The starting design is a 63-residue helical minibinder against 7,8-dihydroneopterin aldolase, a folate-pathway enzyme, from Pseudomonadota.

Target: MDIVFIKGLRIETVIGIYDWEKAIRQPVVLDVEMGTDVRRGAASDQIGDALDYKAVSKRLKEFVSESRFELVETLAEHCAAIILHEFSVPWVRLTLNKIGAVTDAEGVGVIIEREGSSKAMGARRDAANDGVDITNDGVDITNDDRESAASMHSQQSIRDL

Starting binder: LQEAIDEIERLLANGTDAEKRKFLRKFVRENKDPVYAELKDNIEDMDPKYPLIYVLQQLRKAQ

The two are predicted to dock like this:
Amino acid sequence: MDIVFIKGLRIETVIGIYDWEKAIRQPVVLDVEMGTDVRRGAASDQIGDALDYKAVSKRLKEFVSESRFELVETLAEHCAAIILHEFSVPWVRLTLNKIGAVTDAEGVGVIIEREGSSKAMGARRDAANDGVDITNDGVDITNDDRESAASMHSQQSIRDL
Amino acid sequence: LQEAIDEIERLLANGTDAEKRKFLRKFVRENKDPVYAELKDNIEDMDPKYPLIYVLQQLRKAQ
């Protein structure tokens, strides 16, 4: 599995457990590592065949700059979920660094690593259960129509994060 | 009041961490408003820039 990365993405946000911190903005810095297969984009030399790190960066900036969490852990979990589900990334490692949180430290924060649980299967199984549990005789249920765009599009299920 | 604002602005632009902490220690000692109560716990333990920005915002609101 290849990795596309964003390093040093600095965003001003509201973060912290103290009441005074909730009144100001502080910088966080994200390093993002996203699992992908770079061979397709490399073969075609076309941006449409590559993971769009500009779109990922823009989406993270929008979310983080508007967020008001107390814990860096909570912010990191939400960011990872966005990447996995909105960009269909199968694996992410995210470093979230709260600058200035501890005297004499260059930063403190968390490193989390998350996998997509089931890119195509999670939402599709629920739809299949409405009409079939056993998938019937195991013949037509595997039809391509059911694995189509609907199962992939339901990956927005964490939209409230 | 404006004198404190001007000093904080100078400290944010050009002050050392030691100078910022010195200002914050004096400020919290002399100002007992509850909005500053938690700052005492943070003056030594984190980058003093951020408590100082908070004080600046509070003083500007009070003008």

All structures and effects on binding described here are computed, not measured.

The binder surrounds the target's Trp20 with Leu39 and Asn42 from helix 3, Met46 from the following loop, and Tyr50, Pro51 and Tyr54 from helix 4. On one side, binder Glu38 lies against target Tyr18. On the other, the backbone of binder Asp45 and Asp47 hydrogen-bonds to that of target Thr103 and Gly100, respectively. Each mutant is compared with its parent, the best design up to that point, and all swaps are in the binder.

## L39V and Y54W

Together, L39V and Y54W are predicted to be very harmful. In the parent both positions touch target Trp20, and Tyr54 also meets target Ala23 and Ile24. The mutant cannot be placed reliably, and either the shorter valine or the bulkier tryptophan could be responsible.

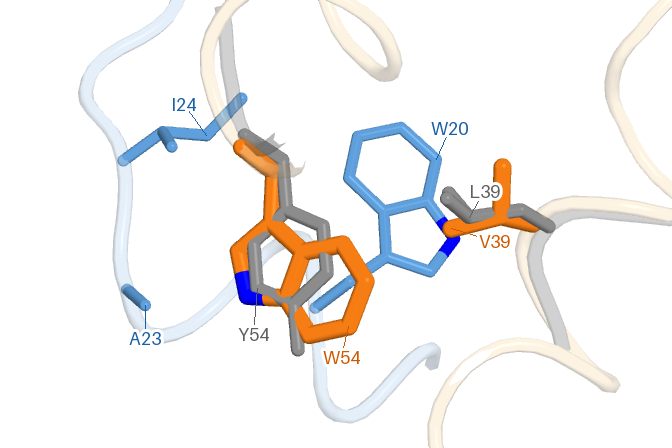
L39V and Y54W beside target Trp20, Ala23 and Ile24, with old side chains gray, new ones orange and target residues blue. Here and below, any dashes link polar atoms that lie close in one sampled model; the text counts only contacts that most of the models share.

## Y54R

With Y54R, predicted affinity falls sharply, and no dependable binding mode emerges. The swap puts a flexible, charged chain where a ring covered target Trp20, Ala23 and Ile24, which probably suits this nonpolar patch poorly.

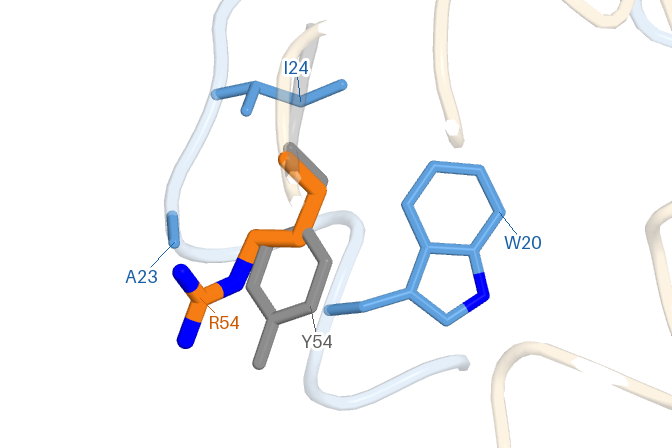
Y54R with target Trp20, Ala23 and Ile24.

## L39W and M46Y

The mutant carrying L39W and M46Y is far less likely to bind, by the model. Both new rings reach target Trp20, but position 46 leaves target Ala101. Binder Asn42 also loses target Tyr18, and binder Glu38 its hydrogen bond to the target's Asp19 backbone. The added bulk may push helix 3 out of place.

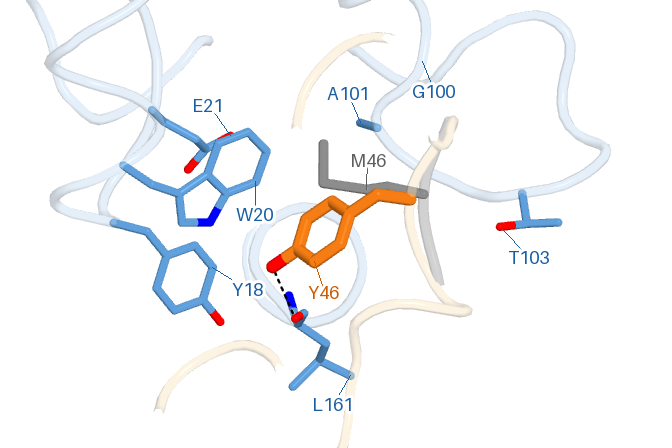
M46Y among target Tyr18, Trp20, Ala101 and Thr103.

## K20R and P51M

Computed binding goes up with K20R and P51M, and this mutant becomes the parent. Binder position 20, in helix 2, has no lasting target contact before or after. Met51 touches target Trp20 as proline did. Binder Glu38 gains contact with target Asp19 and a hydrogen bond to the Trp20 backbone, and binder Met46 reaches target Tyr18, although binder Tyr50 leaves target Ile24. Methionine may fit the indole ring better, but neither swap is tested alone.

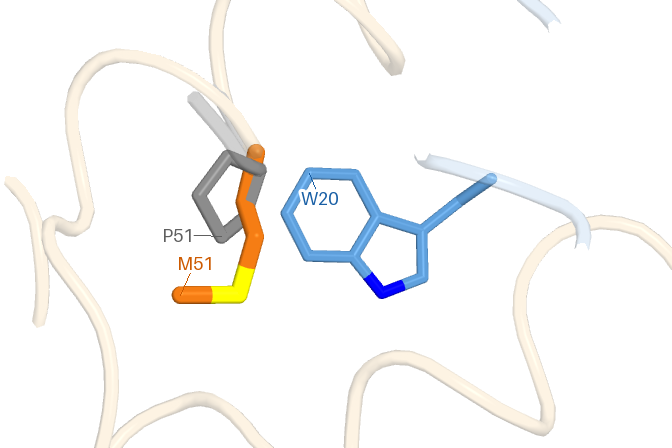
P51M next to target Trp20.

## D6E and M51L

D6E with M51L is predicted to be harmless but brings no gain, so the parent stays. Position 6, in helix 1, remains off the interface. Leu51 keeps the contact with target Trp20, and binder Tyr50 regains target Ile24. Another sizeable nonpolar side chain apparently serves at position 51.

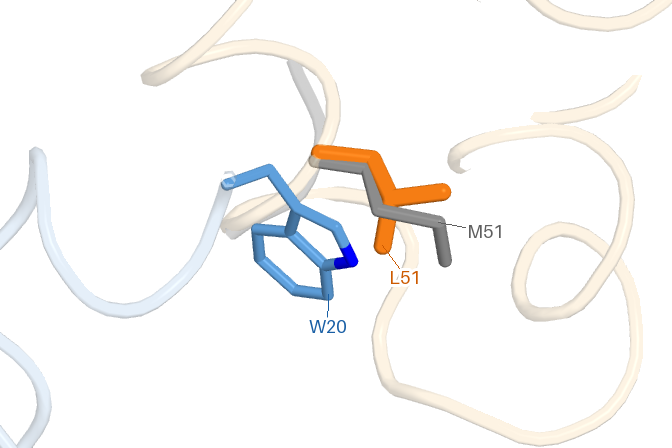
M51L next to target Trp20.

## N42M

N42M leaves predicted affinity about level and is not kept. Asn42 touches target Tyr18 and hydrogen-bonds to target Trp20. Methionine lies against both rings without that bond, while binder Met46 loses Tyr18. Nonpolar contact may compensate for the missing bond.

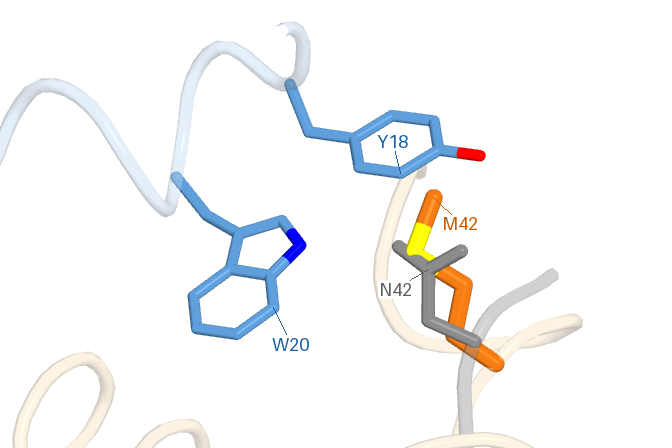
N42M with target Tyr18 and Trp20.

## E38W and D45T

E38W plus D45T is predicted to destabilize the complex severely, leaving its geometry uncertain. In the parent, Glu38 rests along target Tyr18, Asp19 and Trp20 and hydrogen-bonds to the backbone of the latter two. Tryptophan cannot accept such bonds as a carboxylate does. Since Asp45 holds target Thr103 through its backbone, E38W is the likelier cause, though this is unproven.

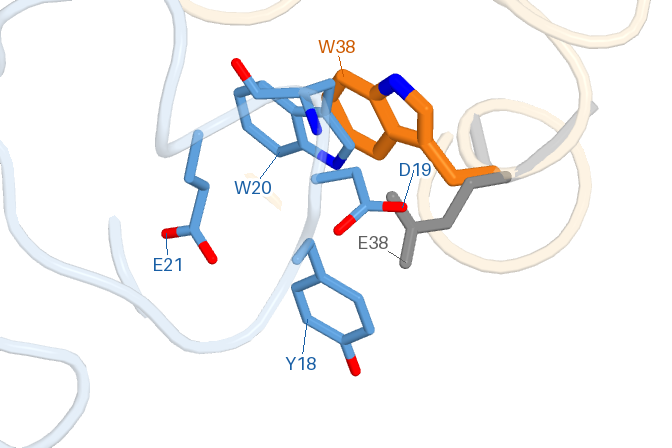
E38W laid onto the parent's pose, near target Tyr18, Asp19 and Trp20.

## N42E and M46L

Computed binding goes down steeply with N42E and M46L. Both parent residues contact target Tyr18 and Trp20, whereas the mutant finds no convincing position. A charge beside these rings or a branched chain in the binder's loop could each disturb the fit.

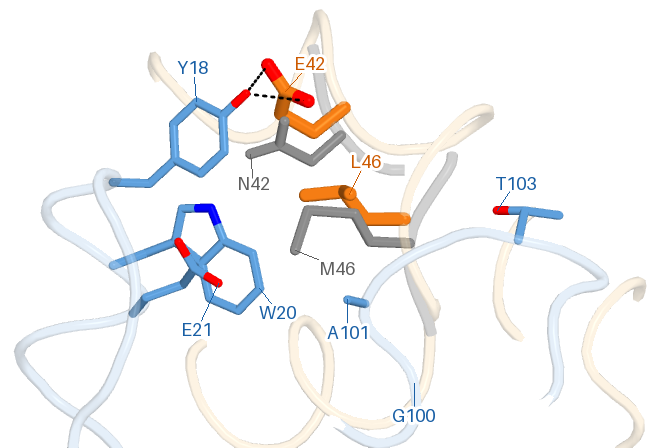
N42E and M46L near target Tyr18, Trp20 and Thr103.

## R21V and I53V

With R21V and I53V the design is about as likely to bind, by the model, and neither swap is retained. Val21, in helix 2, gives up arginine's hydrogen bond to target Thr103, which therefore seems dispensable. Val53, in helix 4, touches target Ile24 just as isoleucine does.

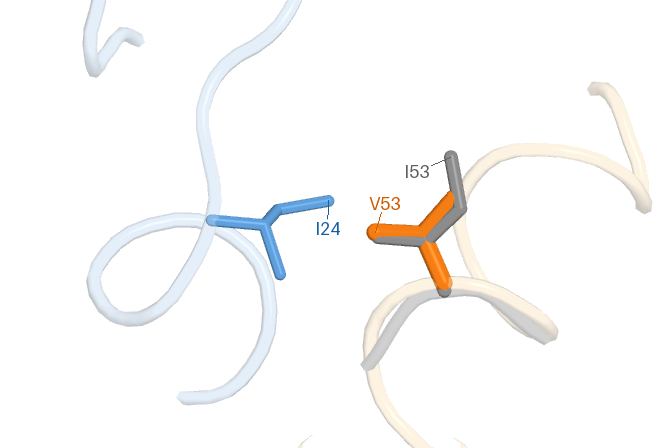
I53V beside target Ile24.

## E38N and D47I

Predicted affinity falls a long way with E38N and D47I, and the mutant has no trustworthy placement. Asparagine may be too short to reach the target backbone at Asp19 and Trp20. Alternatively, branched isoleucine may distort the loop where binder Asp47 pairs its backbone with target Gly100.

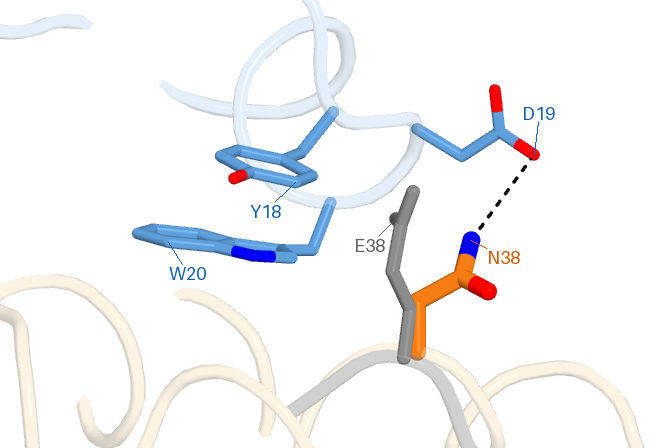
E38N with target Tyr18, Asp19 and Trp20.

## N42L and Y54V

The combination of N42L and Y54V is predicted to be highly harmful, with no well-defined complex. Leucine cannot make the hydrogen bond to target Trp20, and valine is probably too small to span target Trp20, Ala23 and Ile24. The tolerance of methionine at position 42 casts more suspicion on Y54V, without clearing leucine.

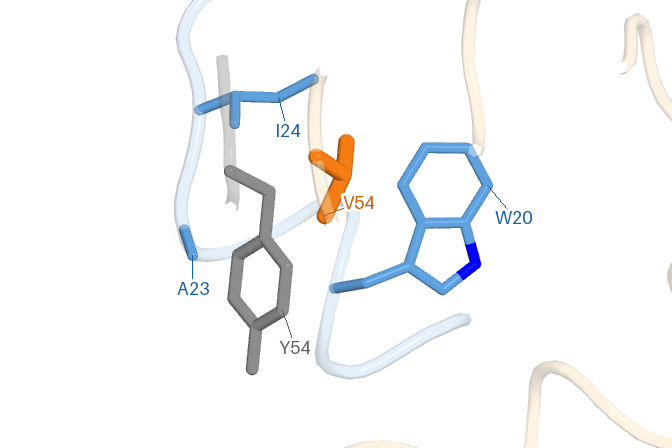
Y54V with target Trp20, Ala23 and Ile24.

## Y50W and Y54H

Y50W and Y54H make the design much less likely to bind, by the model. The parent's tyrosines share target Trp20, with Tyr50 extending to target Gln26 and Pro27, and Tyr54 to Ala23 and Ile24. The mutant's position is unresolved, which suggests that aromatic character alone is insufficient at one or both sites.

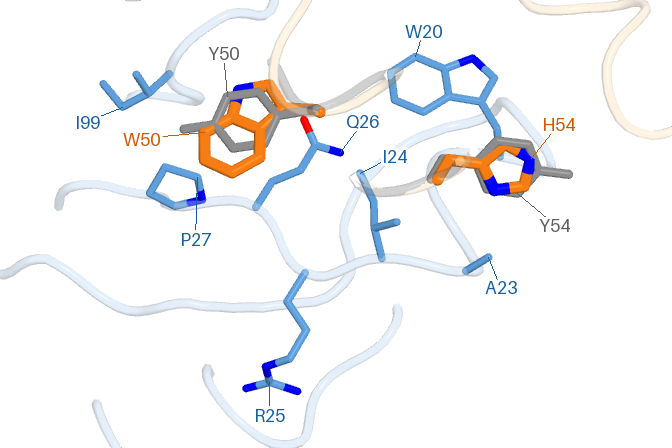
Y50W and Y54H near target Trp20, Ala23, Ile24, Gln26 and Pro27.

## D17K and D41E

D17K and D41E are predicted to stabilize the complex, and both are carried forward. Neither aspartate has a persistent target contact, but Lys17 in helix 2 now grazes target Asp104, and Glu41 in helix 3 brushes target Tyr18. Backbone hydrogen bonds from binder Glu44, Asp45 and Met46 to target Thr103 are lost, though Asp45 keeps its backbone-to-backbone bond. Charge attraction near Asp104 may help, but these faint contacts do not fully explain the gain.

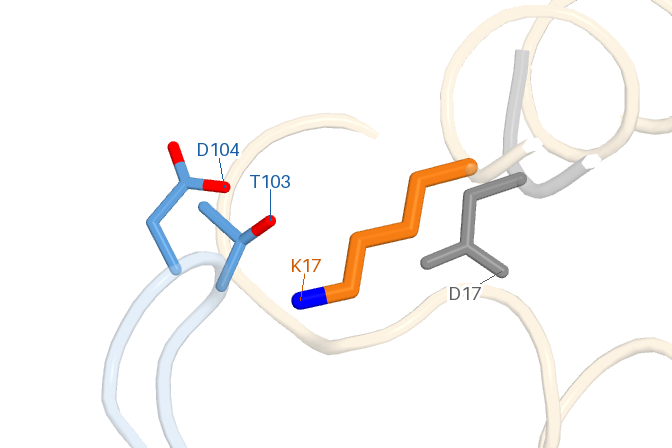
D17K near target Thr103 and Asp104.

## Q2R

Computed binding is essentially unchanged by Q2R, and the parent stands. Neither glutamine nor arginine engages the target steadily from this end of helix 1.

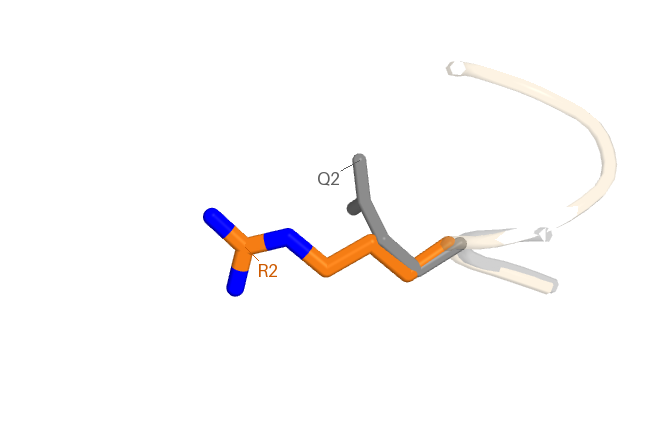
Q2R, with no target residue close enough to draw.

## Y50E

Y50E is predicted to destabilize the complex strongly. Glutamate still touches target Trp20 and Gln26 and picks up Ile24, but it loses Pro27, and binder Met46 slips off target Tyr18. Aromatic rings stack well against proline, and a carboxylate is probably a poor substitute on this largely nonpolar surface.

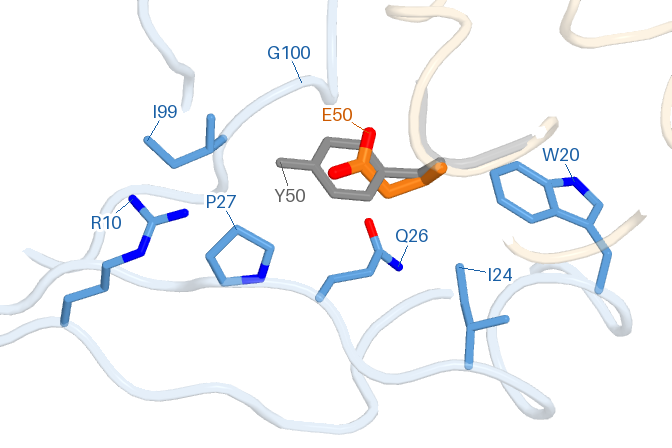
Y50E among target Trp20, Ile24, Gln26 and Pro27.

## Y54R on the current parent

When Y54R is made in this parent, computed binding again goes far down. The ring's contacts with target Trp20, Ala23 and Ile24 give way to no reliable arrangement. The swaps gained since the start evidently cannot offset arginine here.

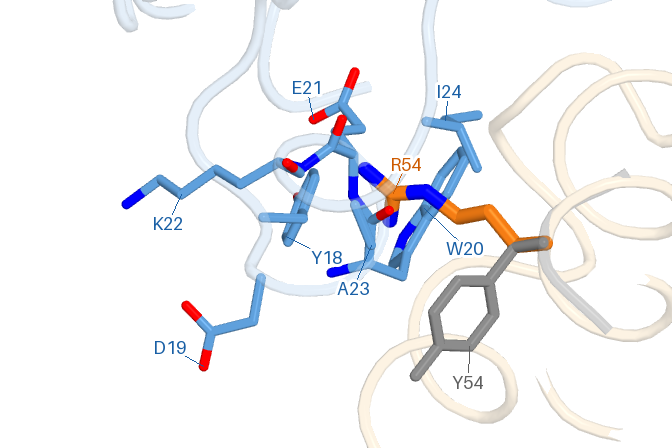
Y54R laid onto the parent's pose, near target Trp20, Ala23 and Ile24.

## M51S

With M51S, predicted affinity falls heavily. Serine scarcely reaches target Trp20, and the binder shifts. Its Glu38 loses the hydrogen bond to the Trp20 backbone and its Asn42 those to target Tyr18 and Trp20, although its Met46 regains one to target Thr103. Nonpolar bulk at position 51, from methionine or leucine, appears to keep the neighboring polar groups aligned.

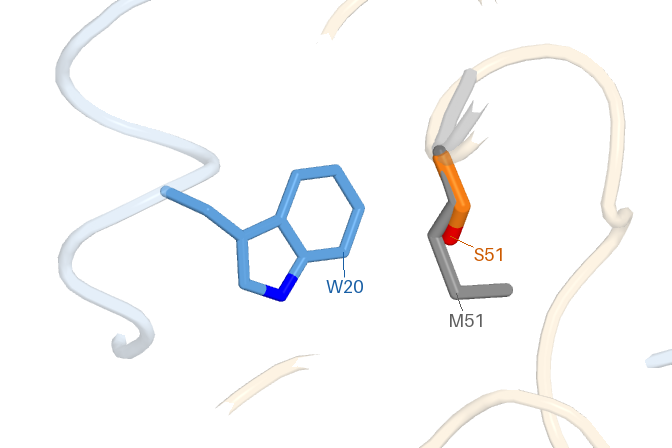
M51S beside target Trp20, with the parent laid onto the new pose.

## N42T

Predicted affinity rises with N42T, which joins the parent. Threonine keeps contact with target Tyr18 and Trp20 and the hydrogen bond to Trp20, but drops asparagine's bond to Tyr18. A compact side chain with both a hydroxyl and a methyl group may fit these rings better, though the contacts alone do not account for the gain.

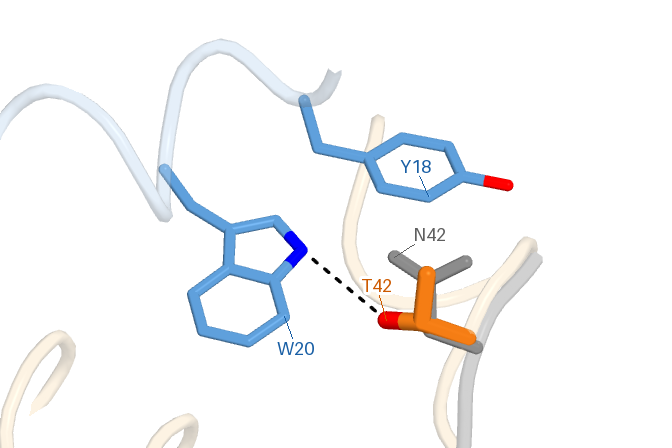
N42T with target Tyr18 and Trp20.

## M46H and Y54V

M46H with Y54V is predicted to be very harmful, and no credible complex forms in the model. Histidine is stiffer and more polar than the methionine that meets target Tyr18, Trp20 and Ala101. Valine removes the ring covering target Trp20, Ala23 and Ile24. Their separate contributions are unknown.

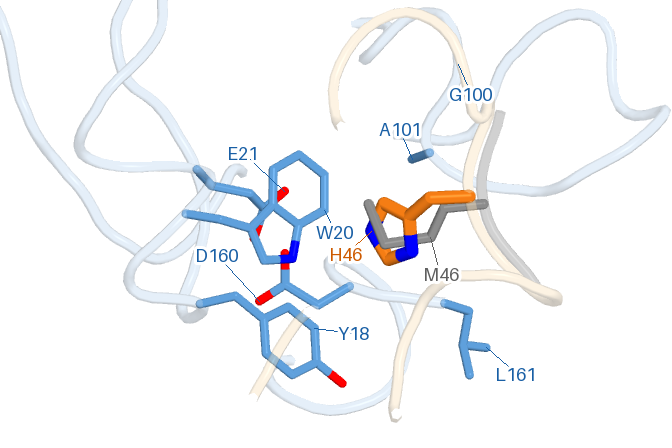
M46H among target Tyr18, Trp20, Gly100 and Ala101.

## The final design and what the target favors

The best design carries D17K, K20R, D41E, N42T and P51M. It has a confidently modelled interface and is far more likely to bind than the start, by the model.

Final binder: LQEAIDEIERLLANGTKAERRKFLRKFVRENKDPVYAELKETIEDMDPKYMLIYVLQQLRKAQ

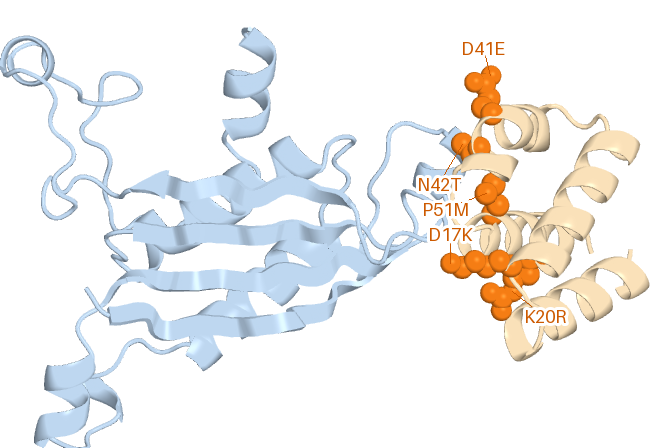
The final complex, with the target pale blue, the binder pale orange and side chains that differ from the start as orange spheres.

The predictions favor a binder that encloses target Trp20 in closely fitting, mostly nonpolar side chains. On the binder, this means tyrosines at 50 and 54, methionine or leucine at 51, and threonine at 42, ahead of asparagine or methionine. Leu39 and Met46 complete the enclosure and are best retained, although they are changed only in double mutants.

Around this core, the predictions favor hydrogen bonds to the target's backbone: from binder Glu38 to Asp19 and Trp20, despite the nearby like charge of Asp19, and from the binder's backbone at 45 and 47 to Thr103 and Gly100. Binder Gln57 makes another to target Ala23. At the rim, binder Lys17 and Glu41 are predicted to help as a pair, while positions 2, 6, 21 and 53 tolerate the swaps tried.

The clearest things to avoid are a charged residue in place of either tyrosine and a small polar one at 51. Paired swaps also argue, less directly, against large rings at 38, 39 and 46, and against either shrinking or enlarging Tyr54.